A tryptophan in a loop of the prohead serine protease from Phyllobacteriaceae was the most distinctive residue of this site, offering its broad ring to a helical minibinder of 64 residues. All structures and outcomes here were computed, with each verdict resting on a predicted interface and none on an experiment.

Target sequence: MASKPETARPTKMSDGNRDLPIETRAAAITSVNAETRTIEVTWTTGAAGDRFDWMSGQRYVEELVVSDKAVRLGRLNSGAPVLDSHDRHSGIQGMLAVVERAWIEKGEGRATIRFPKEGVDEKSDAAFRKATDLGPDGRPFLRSLSVGYRRLKIEVDKSKDPQVWRVVDWEPFEISFVTVPFDVGAQVRSDKAETFRCEFRALPGQNEARRIRMRMRALETAR

Starting binder: DAIEELESAAPYLDPDEVFEAIQYLKMLFGSDLDEEERERRLDRFMDNLEEVLREKKRERRRRR

The two are predicted to dock like this:
């Protein structure tokens, strides 16, 4: 006995899950304190970022919602590592500093990172000296930082071109000083990608607007 | 070879573009995809990489 097919309009909402890898964004040093061996950073301003989805071959704009509700700060505030170039494979040898505290302030993600006492770790000392060696313009020698995060929920606005991925639930978990990678093959083969289930859903109201347009078009062409 | 193509392209890409591409290649090589499907996605990756590089070239020309 064959079941009767559902022949009304498709009712499937485009609620989907995708396994997404970790993502990164540029961060900035905002102050240094040589006495406490700390650096303050802004790890996100929420500024929109142009992205490329390698799976679909489509560009999108990523918008990070920066609020206490959208950002899971627990990992940063539980001693998150400060790394060299997102290297999570070297264990404690890859840790240059620690996130001492992270918070949201006026729509921006802020953090204080703390380096070990001088003499404890040569690599950490080198990074700190480079990050606090200010040039004539007030900029440090080592100033390229990046935050690593996972995305847990995305609202997609397909009415825009390129479409907008509004990240409404996400978790930063490390901050890095970054350089350009020069051994891509070694990096690709070093470990499997860490991926995290991310919920995708249409931006509220988009399906209703499309239904209205389809209704109006049907009325215009009715005979 | 997708890895060789990305390595050649990396100096012309933003660091997070290189990072994203590396993560995607890791996903493909570590996936349960059959060989035929993986090869199709790697070919598409290389086509997309070419398009991304062409866009970077056009952007530099418009600024200068």
């Amino acid at each position: 006995m064959a079941s009767k097919p559902e022949t009304a309009r498709p009712t499937k909402m485009s609620d989907g899950n995708r396994d997404l890898p970790i993502e990164t964004r540029a961060a900035a040093i905002t102050s240094v304190n040589a006495e406490t061996r700390t650096i303050e950073v802004t790890w996100t301003t929420g500024a929109a970022g142009d992205r490329f989805d390698w799976m679909s071959g489509q560009r999108y704009v990523e918008e990070l919602v920066v609020s206490d509700k959208a950002v899971r700060l627990g990992r940063l505030n539980s001693g998150a590592p400060v790394l060299d170039s997102h290297d999570r494979h070297s264990g404690i040898q890859g840790m240059l500093a620690v996130v001492e505290r992270a918070w949201i302030e006026k729509g921006e993600g802020r953090a204080t990172i703390r380096f070990p006492k001088e003499g404890v770790d040569e690599k950490s000392d080198a990074a700190f000296r480079k990050a606090t060696d200010l040039g004539p313009d007030g900029r440090p020698f080592l100033r390229s930082l990046s935050v690593g995060y996972r995305r847990l929920k995305i609202e997609v606005d397909k009415s825009k071109d390129p479409q907008v991925w509004r990240v409404v639930d996400w978790e930063p978990f490390e901050i890095s000083f970054v350089t350009v990678p020069f051994d891509v093959g070694a990096q690709v083969r070093s470990d499997k990608a860490e991926t995290f289930r991310c919920e995708f859903r249409a931006l509220p109201g988009q399906n209703e607007a499309r239904r209205i347009r389809m209704r109006m078009r049907a009325l215009e062409t009715a005979r | 070879d997708a890895i060789e193509e990305l390595e050649s392209a990396a100096p012309y890409l933003d660091p997070d573009e290189v990072f994203e591409a590396i993560q995607y290649l890791k996903m493909l090589f570590g996936s349960d995809l059959d060989e035929e499907e993986r090869e199709r996605r790697l070919d598409r990756f290389m086509d997309n990489l070419e398009e991304v590089l062409r866009e970077k070239k056009r952007e530099r020309r418009r600024r200068r």

In the starting model, binder A21, Y24, F45, N48 and L49 surrounded that tryptophan, target W54. The binder's first and second helices also covered target V184 and V188, while binder F19 lay against target I22, E23, T24 and H86. Each variant was made from the best design so far, called the template, and compared with it.

E to S at position 55 was predicted to be tolerated. Binder E55, in the third helix, had formed a salt bridge with target R59, which the short serine hardly reached. The bridge apparently contributed little, as is common for charge pairs near solvent. The template stayed as it was.

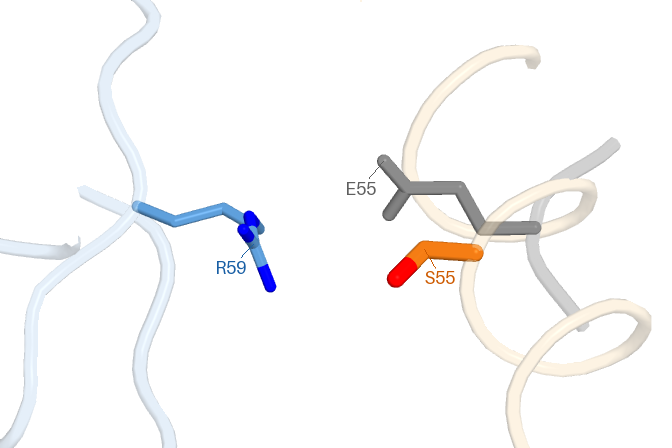
E to S at position 55 beside target R59, with the old side chain in gray, the new one in orange and target residues in blue. Only one of the repeated predictions is pictured each time, with dashes for its possible hydrogen bonds; the text follows the consensus of the predictions, so the two can differ.

N to K at position 48 gave a variant expected to be a weaker binder. The asparagine, also in the third helix, had rested against target F52 and W54, whereas the lysine met G57 instead. Giving up two aromatic neighbours for a glycine probably cost packing, and the edit was dropped.

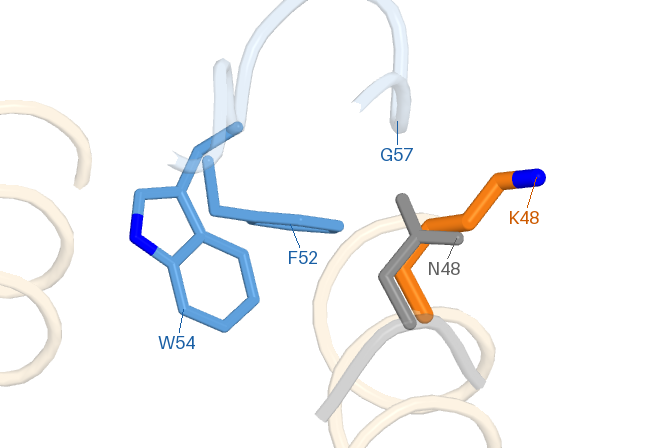
N to K at position 48, with target F52, W54 and G57.

E to Y at position 51 was predicted to be advantageous. The glutamate had made no consistent contact, but the tyrosine reached from the third helix to target F52 and R59. An aromatic ring can pack against both a phenyl ring and the flat end of an arginine, which plausibly outweighed the accompanying loss of binder E55's salt bridge to R59. This variant became the template.

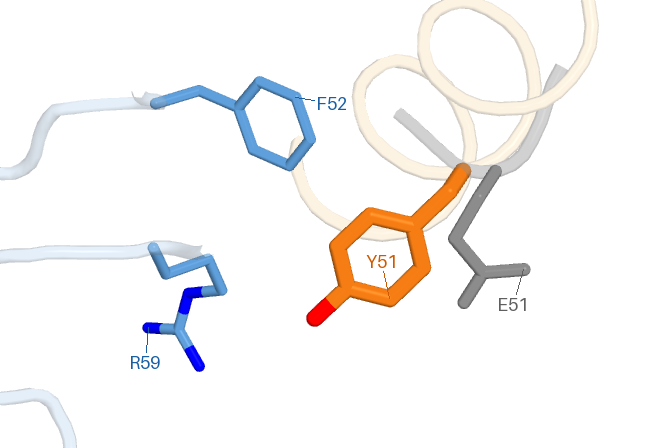
E to Y at position 51, with target F52 and R59.

N to Y at position 48 was predicted to be damaging. The tyrosine kept contact with target F52 and added R59, but left W54, and the whole binder shifted. Binder P15 gained target V178 and T179, and binder R41 gained M55, while binder A21, Q23 and Y24 lost their contacts with W54, P21 and M55, respectively. The ring may have been too bulky for the original arrangement, and it was not kept.

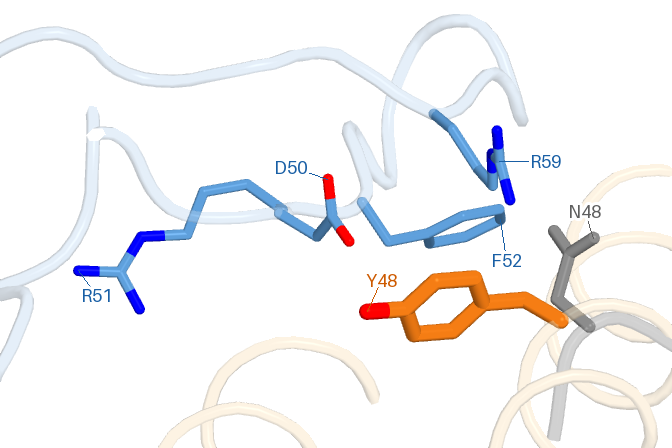
N to Y at position 48, with the old binder laid onto the new pose near target D50, R51, F52 and R59.

With A to K at position 21, the variant was expected to be a much weaker binder. The alanine, in the second helix, had sat directly against target W54. With lysine the complex could not be modelled with confidence, so the new contacts were unknown. A long, charged side chain probably could not fit where a methyl group had, and A21 was retained.

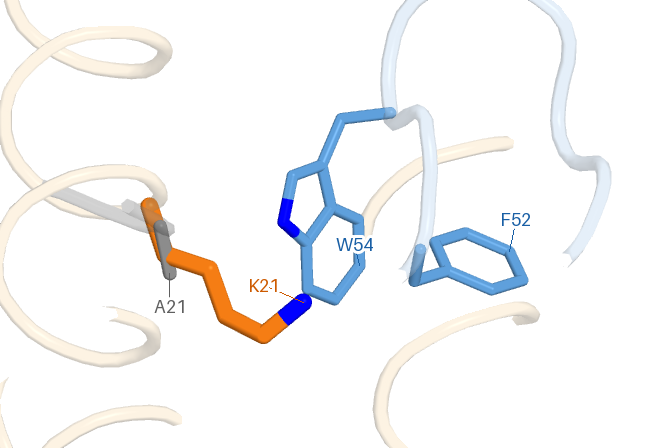
A to K at position 21, laid onto the template's pose beside target F52 and W54.

G to Y at position 30 and N to D at position 48 were together predicted to be advantageous. The glycine, in the second helix, had only grazed target K192. The tyrosine packed against D191 and K192 and hydrogen-bonded to the target backbone at R189 and D191. The aspartate, similar in shape to asparagine, preserved the contacts with F52 and W54. The new contacts belonged to Y30, but neither edit was tried alone, so the credit could not be divided. Both entered the template.

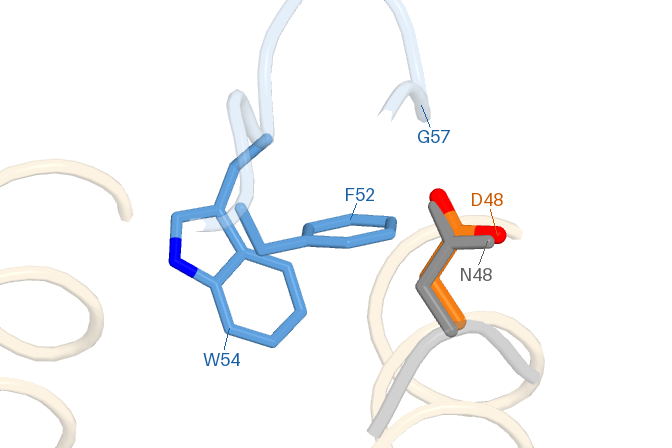
N to D at position 48, with target F52, W54 and G57.

Combining F to Q at position 19 with F to Y at position 45 was predicted to be severely damaging. Binder F19 had lain against target I22, T24 and H86, and binder F45 against W54, but the variant had no reliable placement. Glutamine removed a large nonpolar surface, while tyrosine added a hydroxyl that might have lacked room or a partner. Either could have been responsible, and both phenylalanines stayed.

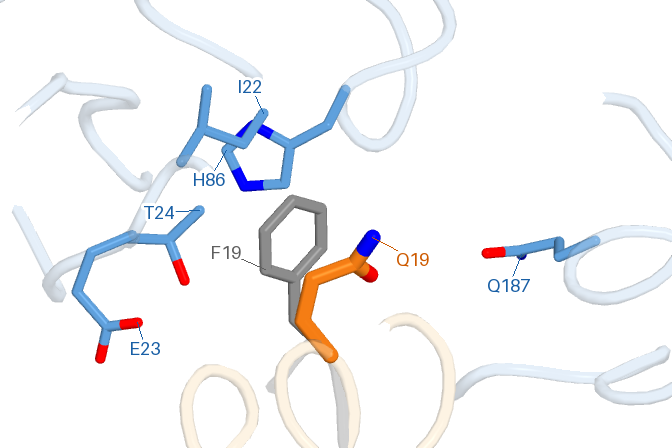
F to Q at position 19, laid onto the template's pose among target I22, E23, T24, H86 and Q187.

A variant carrying E to K at position 20 and A to R at position 21 was expected to be a far weaker binder. Binder E20 had pressed against the like-charged target E23, so a lysine might have seemed a good match, yet no dependable complex emerged. Arginine in place of the alanine against W54 resembled the earlier lysine at 21 and could have been enough to explain the result. The effect of K20 remained unknown, and neither edit was kept.

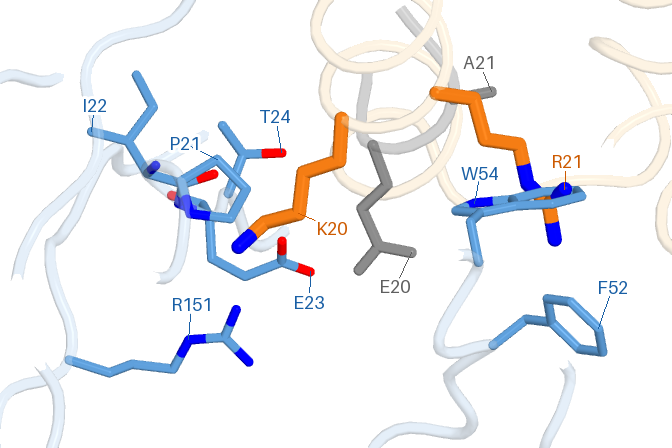
E to K at position 20 and A to R at position 21, laid onto the template's pose near target P21, I22, E23, T24, F52, W54 and R151.

E to S at position 20 produced a variant expected to be a stronger binder. The negative charge beside target E23 was gone, and the serine hydrogen-bonded to W54. Binder V52 also came into contact with that tryptophan. A small polar side chain seemed to relieve repulsion while fitting closely beside the ring, and S20 joined the template.

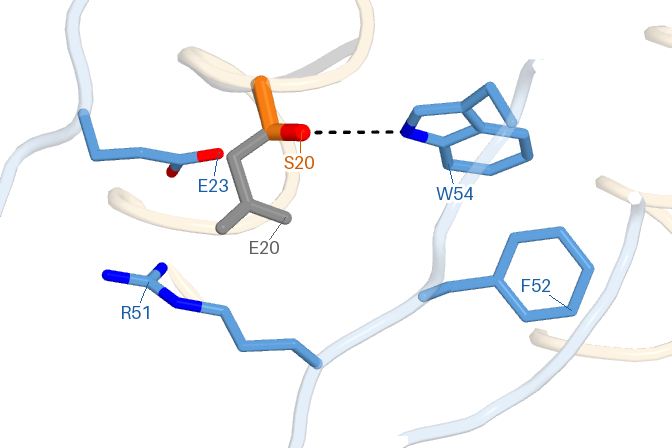
E to S at position 20, with target E23, R51, F52 and W54.

D to S at position 1 was predicted to be tolerated. Neither residue made lasting contact from the binder's N-terminus. Elsewhere, target R9 formed a salt bridge with binder D48 and lay against the like-charged binder R44, changes with no clear link to the edit and no net benefit. The template kept D1.

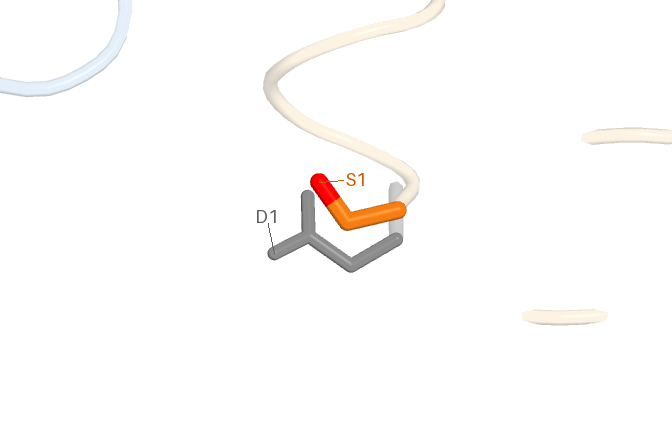
D to S at position 1, with no target residue near enough to draw.

L to E at position 49 was predicted to be highly damaging. The leucine had packed against target W54 from the third helix, and the glutamate scarcely touched it. Losing that nonpolar cover and placing a charge in an otherwise greasy cluster probably explained the result. L49 remained.

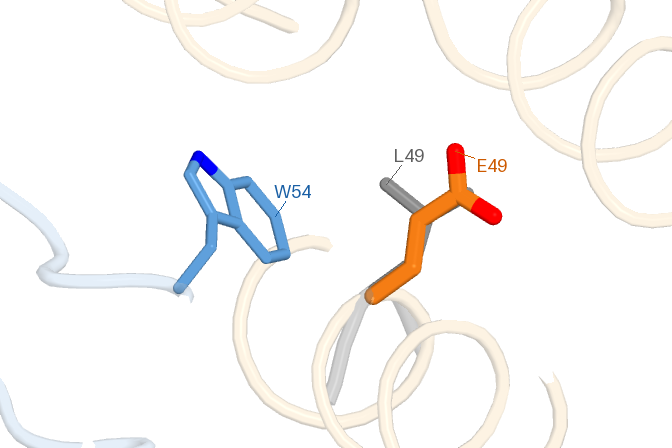
L to E at position 49, with target W54.

After S to Y at position 20, the design was expected to be a much weaker binder. The serine had hydrogen-bonded to target W54, whereas the tyrosine variant could not be placed with any certainty. Both side chains carry a hydroxyl, so the ring's bulk was the likely problem. The template held on to S20.

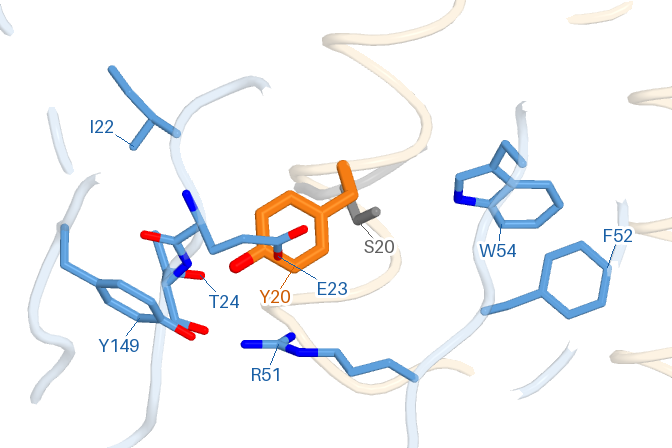
S to Y at position 20, laid onto the template's pose near target I22, E23, T24, R51, F52, W54 and Y149.

M to I at position 27, paired with R to E at position 54, was predicted to be tolerated. The isoleucine met target P21 and T195 just as the methionine had, suggesting that either nonpolar side chain could serve. Binder position 54 had no regular target partner with either charge. The pair was not carried forward.

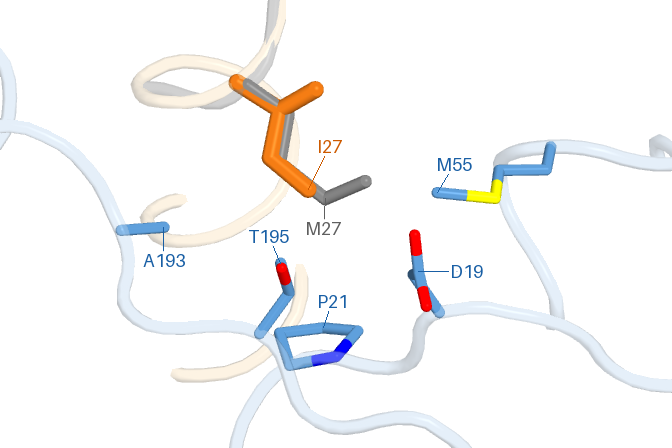
M to I at position 27, with target D19, P21, M55, A193 and T195.

R to K at position 41 left predicted binding essentially unchanged. This conservative edit in the third helix kept the positive charge, and neither side chain engaged the target consistently. Binder M27 picked up a contact with target M55 without evident gain, and the template was unaltered.

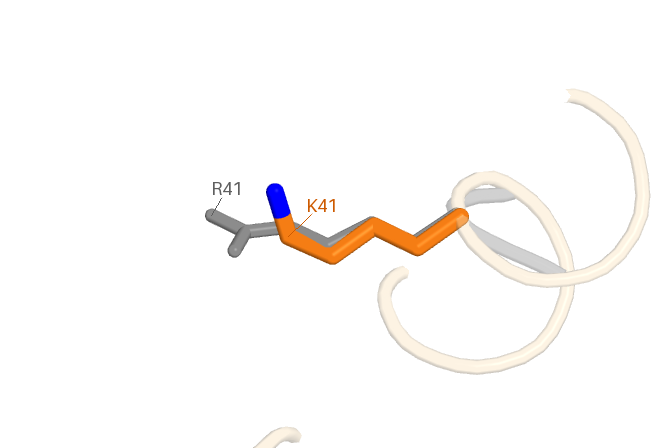
R to K at position 41, with no target residue close enough to show.

E to A at position 5 was predicted to be tolerated. This position in the first helix had no stable contact before or after, so the target was presumably indifferent to its charge. E5 stayed.

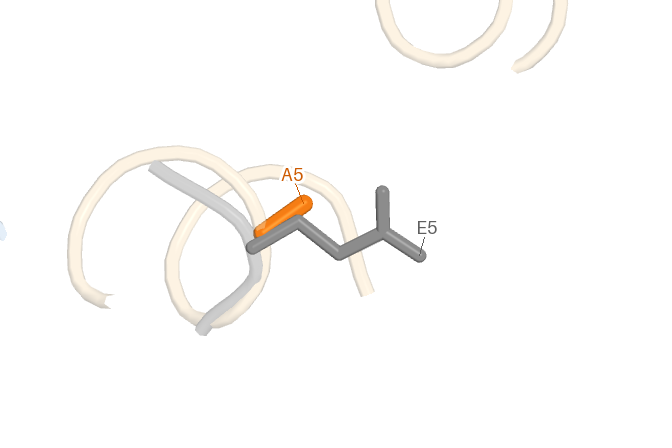
E to A at position 5, with no target residue within drawing range.

Y to F at position 30 together with L to E at position 49 gave a variant expected to be a weaker binder. The phenylalanine still packed against target D191 and K192, and also R189, but lacked the hydroxyl that had bonded to the R189 backbone. The glutamate again lost nearly all contact with W54. Since E49 alone had been predicted to do more harm than this pair, the result did not show that losing the hydroxyl was costly. The contacts did not explain the milder outcome, and both edits were discarded.

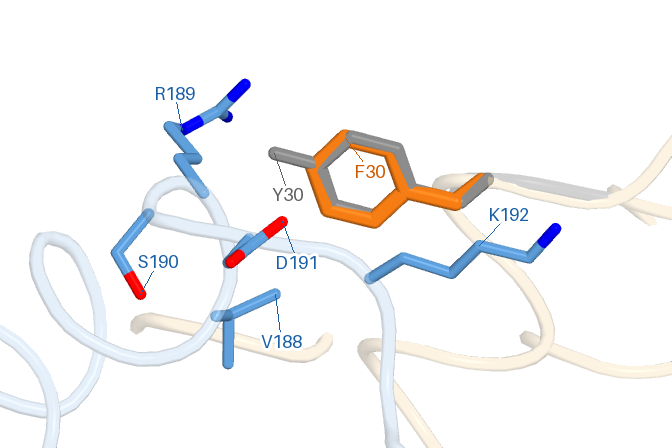
Y to F at position 30, with target V188, R189, S190, D191 and K192.

The best design overall carried S20, Y30, D48 and Y51. Its interface was modelled with confidence, and it was expected to be a far stronger binder than the starting design.

Final binder: DAIEELESAAPYLDPDEVFSAIQYLKMLFYSDLDEEERERRLDRFMDDLEYVLREKKRERRRRR

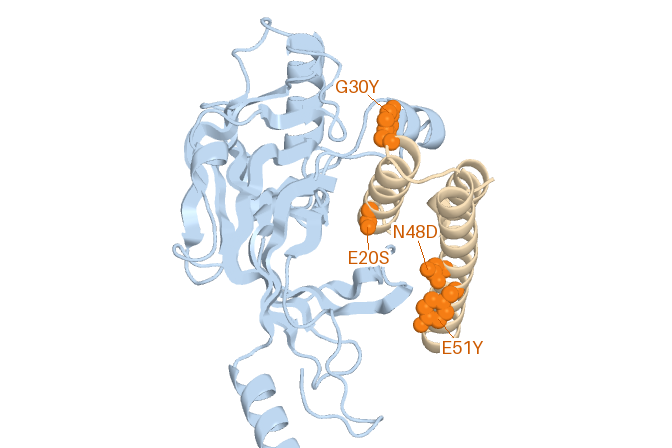
The whole final complex, with the target in pale blue, the binder in pale orange and side chains that differ from the start as orange spheres.

Above all, the predictions favored a close fit around target W54 and F52. That meant a small hydrogen-bonding residue at binder position 20, alanine at 21, a compact asparagine or aspartate at 48 and nonpolar leucine at 49, with Y24, F45 and V52 completing the cluster. Aromatic side chains suited the edges, where Y51 met target F52 and R59, and Y30, gained together with D48, met R189, D191 and K192. Binder F19 was best left against target I22 through T24 and H86, although it was never edited alone. Binder I3, L6, I22, L25 and F29 gave nonpolar cover to target V184 and V188 but went untested.

The predictions argued against bulk at binder positions 20 and 48, long positive side chains at 21 and 48, and a negative charge at 49 or facing target E23 from position 20. Edits at positions 1, 5, 41 and 55, and the pair at 27 and 54, made little predicted difference.